# A nanobody against the glycine cleavage system H protein

One lysine stands out on the glycine cleavage system H protein: perched in a hairpin turn, it normally carries a lipoyl group. Our binder is a nanobody modelled beside it. Every structure and outcome here is computed, and nothing has been measured.

Target: MKFTEEHEWLRAEDDVIVVGITEHATTQLGDIVFVELPEVGTTVVKDEEIVVIESVKAASDIMAPIDGEIVEVNTALTDNPGLANDDAIGDGWFFKIKPSDPSQMDGLMDEAAYNKLIS

Starting nanobody: QVQLQESGGGLVQAGGSLRLSCAASGSISRIYRMGWYRQAPGKQRELLASIISSGRTKYADSVKDRFTISRDNAKNTVYLQINSLKPEDTAVYYCNSRARIDGILTEHYWGQGTQVTVSS

Predicted complex (target, then binder):
Amino acid sequence: MKFTEEHEWLRAEDDVIVVGITEHATTQLGDIVFVELPEVGTTVVKDEEIVVIESVKAASDIMAPIDGEIVEVNTALTDNPGLANDDAIGDGWFFKIKPSDPSQMDGLMDEAAYNKLIS
Amino acid sequence: QVQLQESGGGLVQAGGSLRLSCAASGSISRIYRMGWYRQAPGKQRELLASIISSGRTKYADSVKDRFTISRDNAKNTVYLQINSLKPEDTAVYYCNSRARIDGILTEHYWGQGTQVTVSS
């Protein structure tokens, strides 16, 4: 499992990467009330904003952590945005991306490095 | 904090052109997108064009044939070339930047706007 300084988590599943935000990120945001997900088939570049999150106290644009193509989105978040708070690293995932350059994963933090960032 | 200063607006006859400029200062290393919006009196502010740090651009369909966004990274400045102007392009034109502020949080910053008036 890999992480970004922007509090995204990345988990490999076959040839795609599942992406969500950490429990630390949900604490910064508070109760999430709206999630706008990208369209499946969209090609994205690293650091391009692709998800909009609104919470009771804040808003955020969530950036693509790597280059690739969006192949699936978690539509449960449209009906139940609070799932991102309730199960951030499990069922609260945001999207799946097929990387155009899988080596971009090598530059990301492991869990130990991420835990140092947030301590 | 990001500060944005627009310039280049003015009065122009229909069919004319203007080049708008937006200089960014302050915490500019956190900016991931800059863009141009406009707002006519009584209308909603509308996105015209935007550009990310890597250079990828987006345009509203209504202006994509007439407007061009570009940037000069050395000057931290974005430009909007606005051609074949029509009276309906009359509006205040605003520069916008989107920046990361703390952890996952982001924010929009706006300039004060520059008036473009197109006479027939």

Numbering runs sequentially along each chain, without an antibody scheme. The lysine is target K57, and the site also takes in a short helix bearing Q28 and L29, a strand bearing D61, and the acidic pair E48 and E49.

## CDR3 beside the helix

The first mutant is I104L. Binder I104 rests against target I21, A25, Q28, L29 and I62, and its backbone hydrogen-bonds to Q28 and S60. With leucine there, the binder is predicted to underperform the starting design. No reliable pose emerges, but since leucine is the same size, shape may matter.

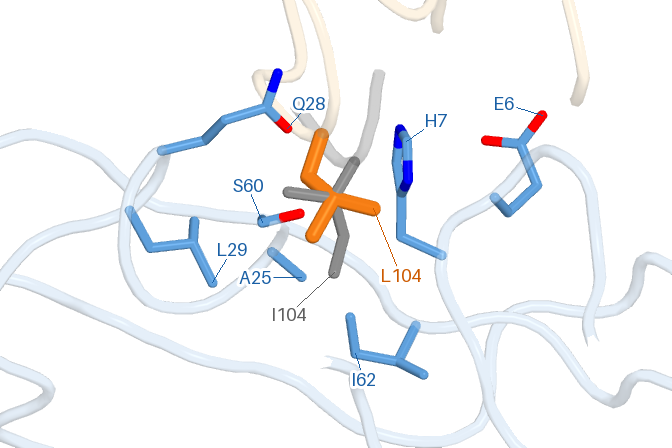
I104L near target A25, Q28 and L29, with the old side chain gray, the new one orange and target residues blue. Dashes in these pictures mark polar contacts in a single prediction; the text follows the consensus of the predictions, so the two can differ.

I104V shortens the same helix-facing isoleucine by one carbon. This binder is expected to bind less avidly than the start. Its placement is also uncertain; valine may fill too little of the space.

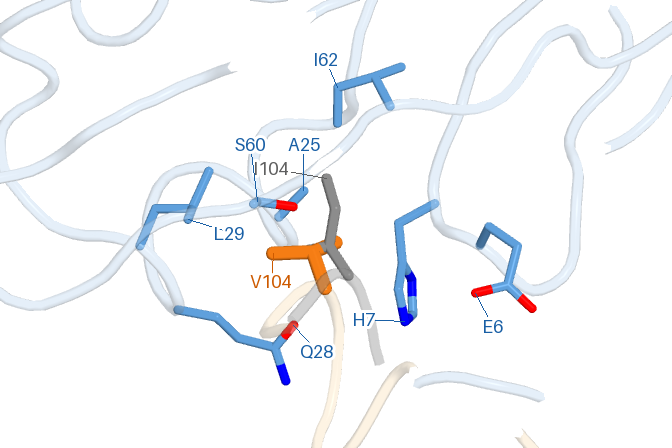
I104V with target A25, Q28, L29 and I62.

Next door, L105F replaces a leucine that packs only against target L29. The prediction is favorable, and this becomes the running best. The ring keeps L29 and reaches K57 and A58, probably covering more nonpolar surface between helix and hairpin. Binder R30 gains a salt bridge to target E6, while binder R100 trades some contacts for a hydrogen bond to the D61 backbone.

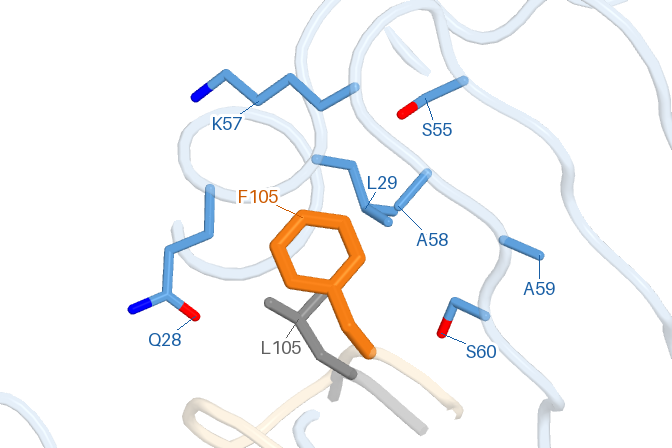
L105F with target L29, K57 and A58.

R100I removes that arginine, which also forms a salt bridge with target E6. The variant is predicted to bind far less tightly than the running best. It has no convincing pose, plausibly because isoleucine can supply neither polar interaction.

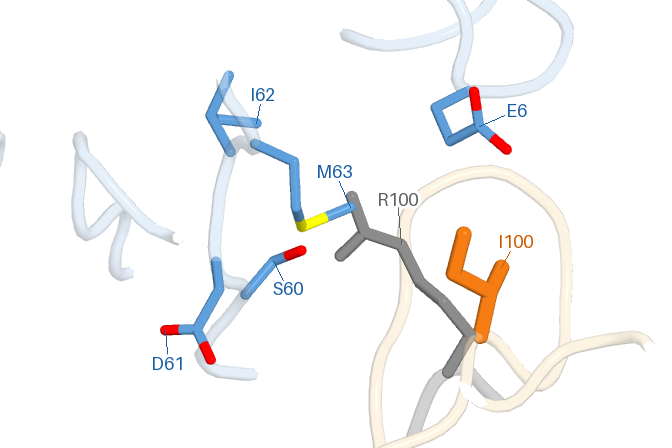
R100I with target E6 and D61.

The next mutant combines S54A, R98K and I104F. Binder S54 grazes target V45 and K46, R98 pairs with E49, and I104 now lies against H7, Q28 and L29. With all three included, the binder is expected to outbind the running best, and it takes over. A54 only brushes V45, K98 bridges both E49 and D61, and F104 spreads across H7, H24, A25 and Q28. The extra salt bridge and broader packing could each help, but their shares cannot be separated.

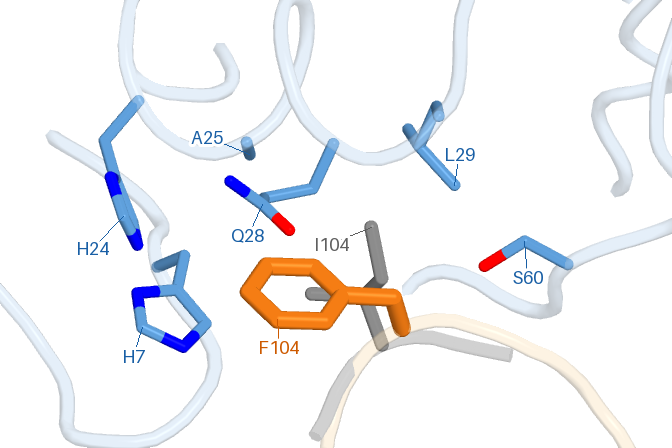
I104F with target H7, H24, A25 and Q28.

## Around D61 and the hairpin

In CDR1, Y32H replaces a tyrosine that packs against target E49, D61 and M63 and hydrogen-bonds to D61. This binder is predicted to bind far less avidly than the running best. It cannot be placed with confidence, and the shorter histidine may be unable to span those partners.

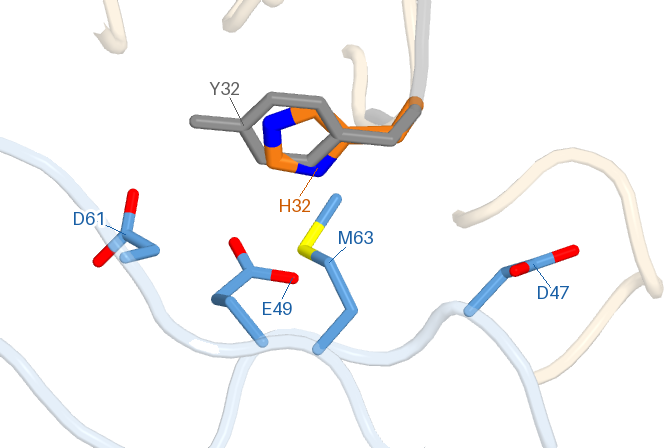
Y32H with target E49, D61 and M63.

K98R, F104I and F105L together restore the original CDR3, replacing the lysine between target E49 and D61 and the rings against the helix and hairpin. The computed effect is strongly unfavorable. R98 reaches only E49, I104 returns to its starting contacts, and L105 merely skims the surface. These residues appear to matter as a group, since A54, which remains, does not preserve the advantage.

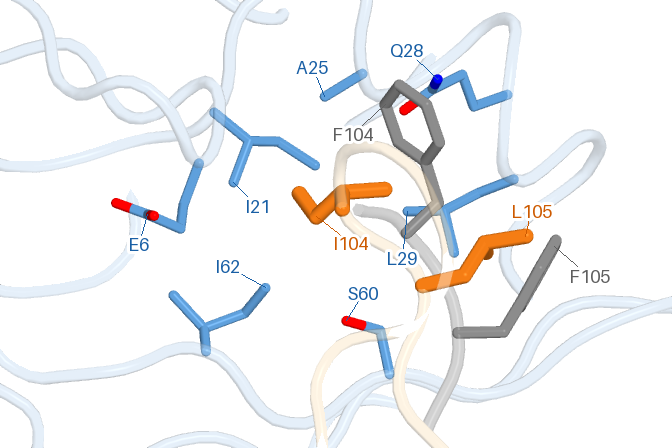
F104I and F105L with target A25, Q28, L29 and S60.

Y32F removes just the hydroxyl from the tyrosine that bonds to target D61. The variant is expected to bind less tightly than the running best. The ring still meets E49 and M63 but loses D61. Together with the histidine result, this suggests that the position needs both a full-sized ring and its polar tip.

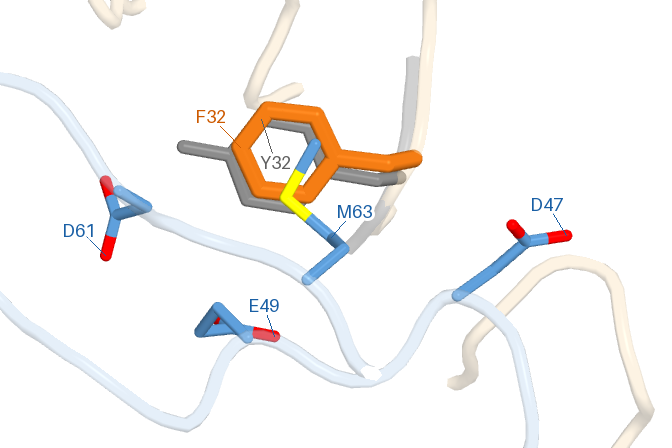
Y32F with target E49, D61 and M63.

I52T, F105L and T106I arrive together. Binder I52 lies against target V45 and E48, F105 covers L29, K57 and A58, and T106 hydrogen-bonds to A59 and D61. Carrying this trio, the binder is predicted to fall far short of the running best. No dependable pose results, and the blame cannot be assigned to one change.

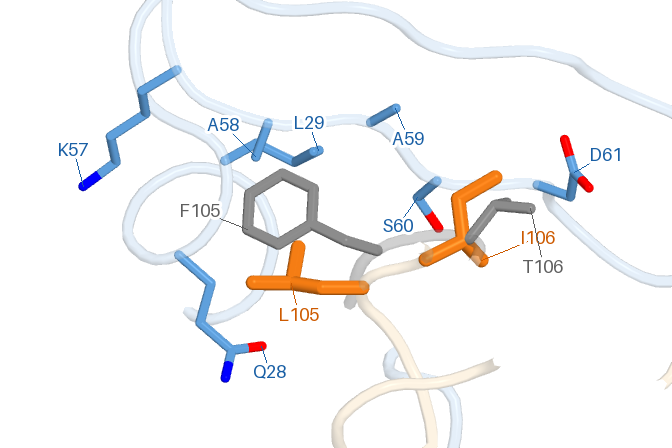
F105L and T106I with target L29, K57, A59 and D61.

T106L alters only the threonine, which bonds backbone to backbone with target A59 and also to the backbone and side chain of D61. This binder is expected to bind much less avidly than the running best. Leucine packs against D61 and M63 without those bonds, and binder Y32 loses its hold on E49 and D61. A bulky, nonpolar group seems to disrupt this polar network.

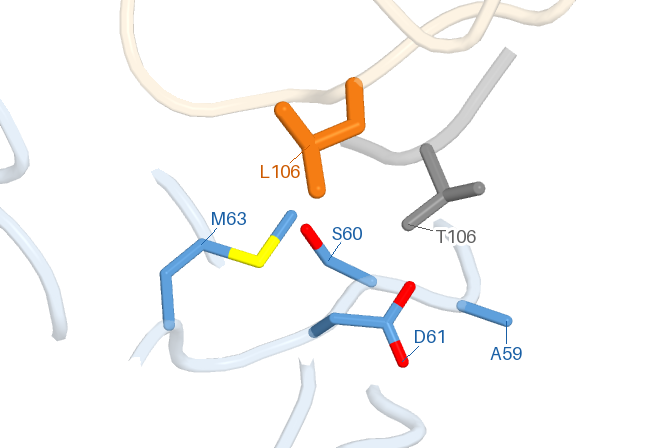
T106L with target A59, D61 and M63.

F105Y adds a hydroxyl to the ring lying on target L29, K57 and A58. The prediction is unfavorable. Tyrosine keeps that packing and adds a hydrogen bond to the Q28 backbone, so the contacts do not explain the loss. Perhaps the bond fails to repay the cost of stripping water from the hydroxyl.

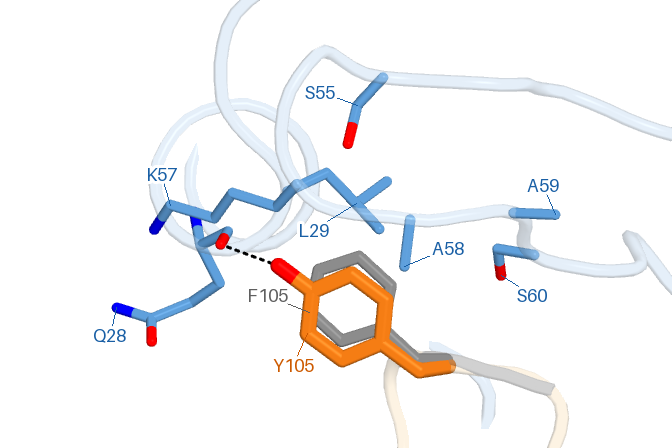
F105Y with target Q28, L29, K57 and A58.

## The acidic patch

Another mutant joins Y32T, R33K and R56Q. Binder Y32 holds target E49, D61 and M63, R33 forms salt bridges with E48 and E49, and R56 pairs with E48 and bonds to the T43 backbone. The variant is predicted to bind far less tightly than the running best. There is no trustworthy pose. Losing a ring and a positive charge could both hurt here, though no single change is isolated.

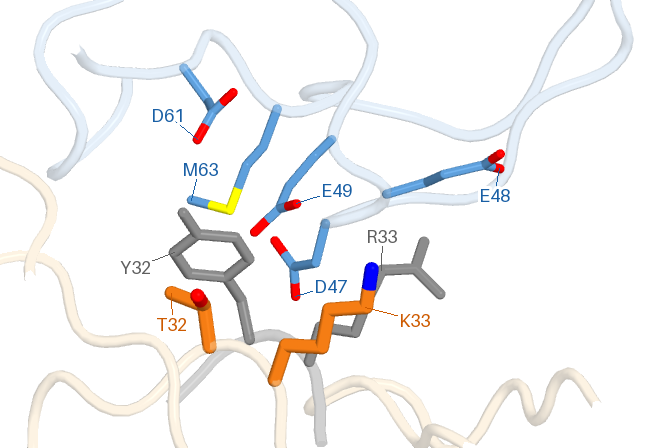
Y32T and R33K with target E48, E49, D61 and M63.

## The tip of CDR3

F104T replaces the ring that covers target H7, H24, A25 and Q28. With threonine in place, the binder is expected to underperform the running best. The backbone bond to S60 survives, but only H7 remains as a packing partner. As with valine earlier, a small side chain probably leaves too much of the helix uncovered.

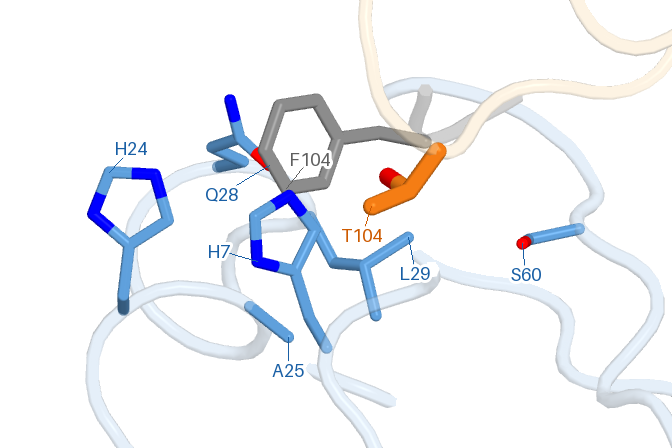
F104T with target H7, H24, A25 and Q28.

G103D gives a side chain to a glycine that only grazes target E6 and H7. This binder is predicted to bind more avidly, and it becomes the running best. The aspartate scarcely touches H7, so direct contact does not account for the gain. Elsewhere, binder R56 regains packing on target V45, K58 recovers a salt bridge with E48, and R100 bonds to S60. Replacing a flexible glycine may steady the loop.

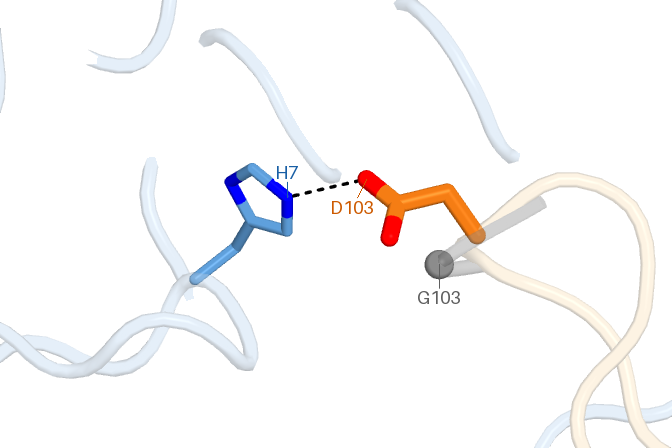
G103D beside target H7.

F105Q puts a polar amide in place of the ring on target L29, K57 and A58. The computed effect is strongly unfavorable. Glutamine retains only A58, and the salt bridges from binder R30 to E6 and K98 to D61 disappear. Given the leucine and tyrosine results, this spot seems to prefer a large, wholly nonpolar side chain.

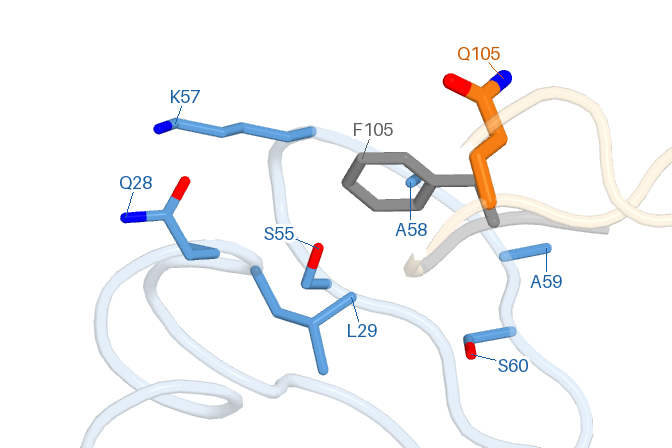
F105Q with target L29, K57 and A58.

## CDR2 against E48

I52K puts a positive charge where isoleucine packs against target E48. The variant is predicted to bind far less tightly than the running best. No credible pose is found. Binder R33, R56 and K58 already pair with E48, so another cation may crowd them while sacrificing nonpolar packing.

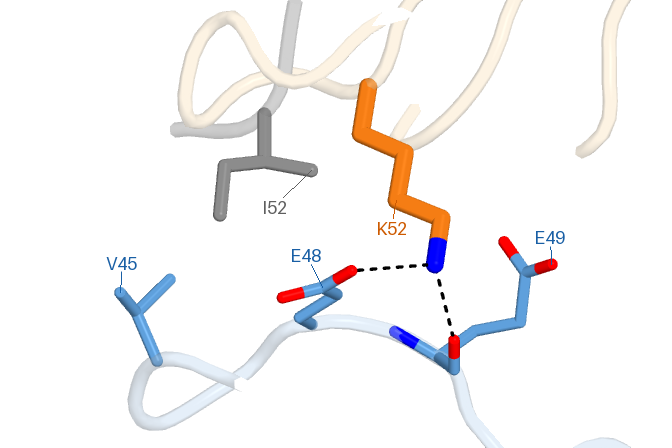
I52K with target V45, E48 and E49.

## What the target wants

The best design overall carries S54A, R98K, G103D, I104F and L105F. It is predicted to bind far better than the start, with moderate confidence in the modelled interface.

Final nanobody: QVQLQESGGGLVQAGGSLRLSCAASGSISRIYRMGWYRQAPGKQRELLASIISAGRTKYADSVKDRFTISRDNAKNTVYLQINSLKPEDTAVYYCNSKARIDDFFTEHYWGQGTQVTVSS

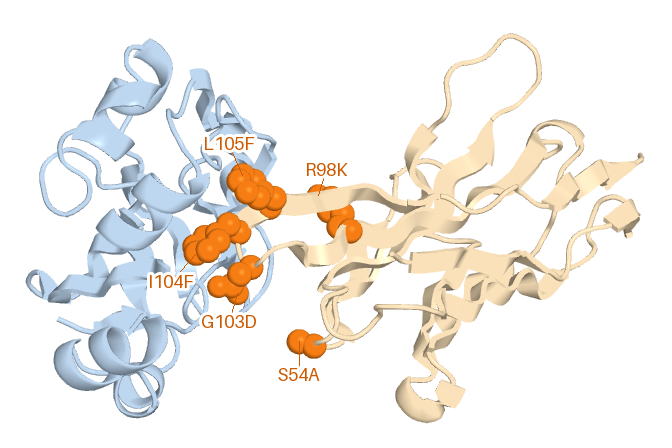
The final complex, with the target pale blue, the binder pale orange and side chains that differ from the start as orange spheres.

The predictions favor two phenylalanines in the binder's CDR3: F104 against target H7 and the helix, and F105 across L29, K57 and A58. Beside them, aspartate is preferred to glycine at 103. Around target D61, they favor tyrosine at binder position 32, arginine at 100 and a small hydrogen-bonding threonine at 106.

The target's acidic residues are met by positive charges: binder R30 and R100 at E6, R33, R56 and K58 at E48, and R33 and K98 at E49. Of these, only R100 is tested alone.

The predictions argue against small side chains at 104, polar groups at 105, trimming Y32, and nonpolar replacements at 100 or 106. Position 52 is best left as isoleucine, even though an acid lies right beside it.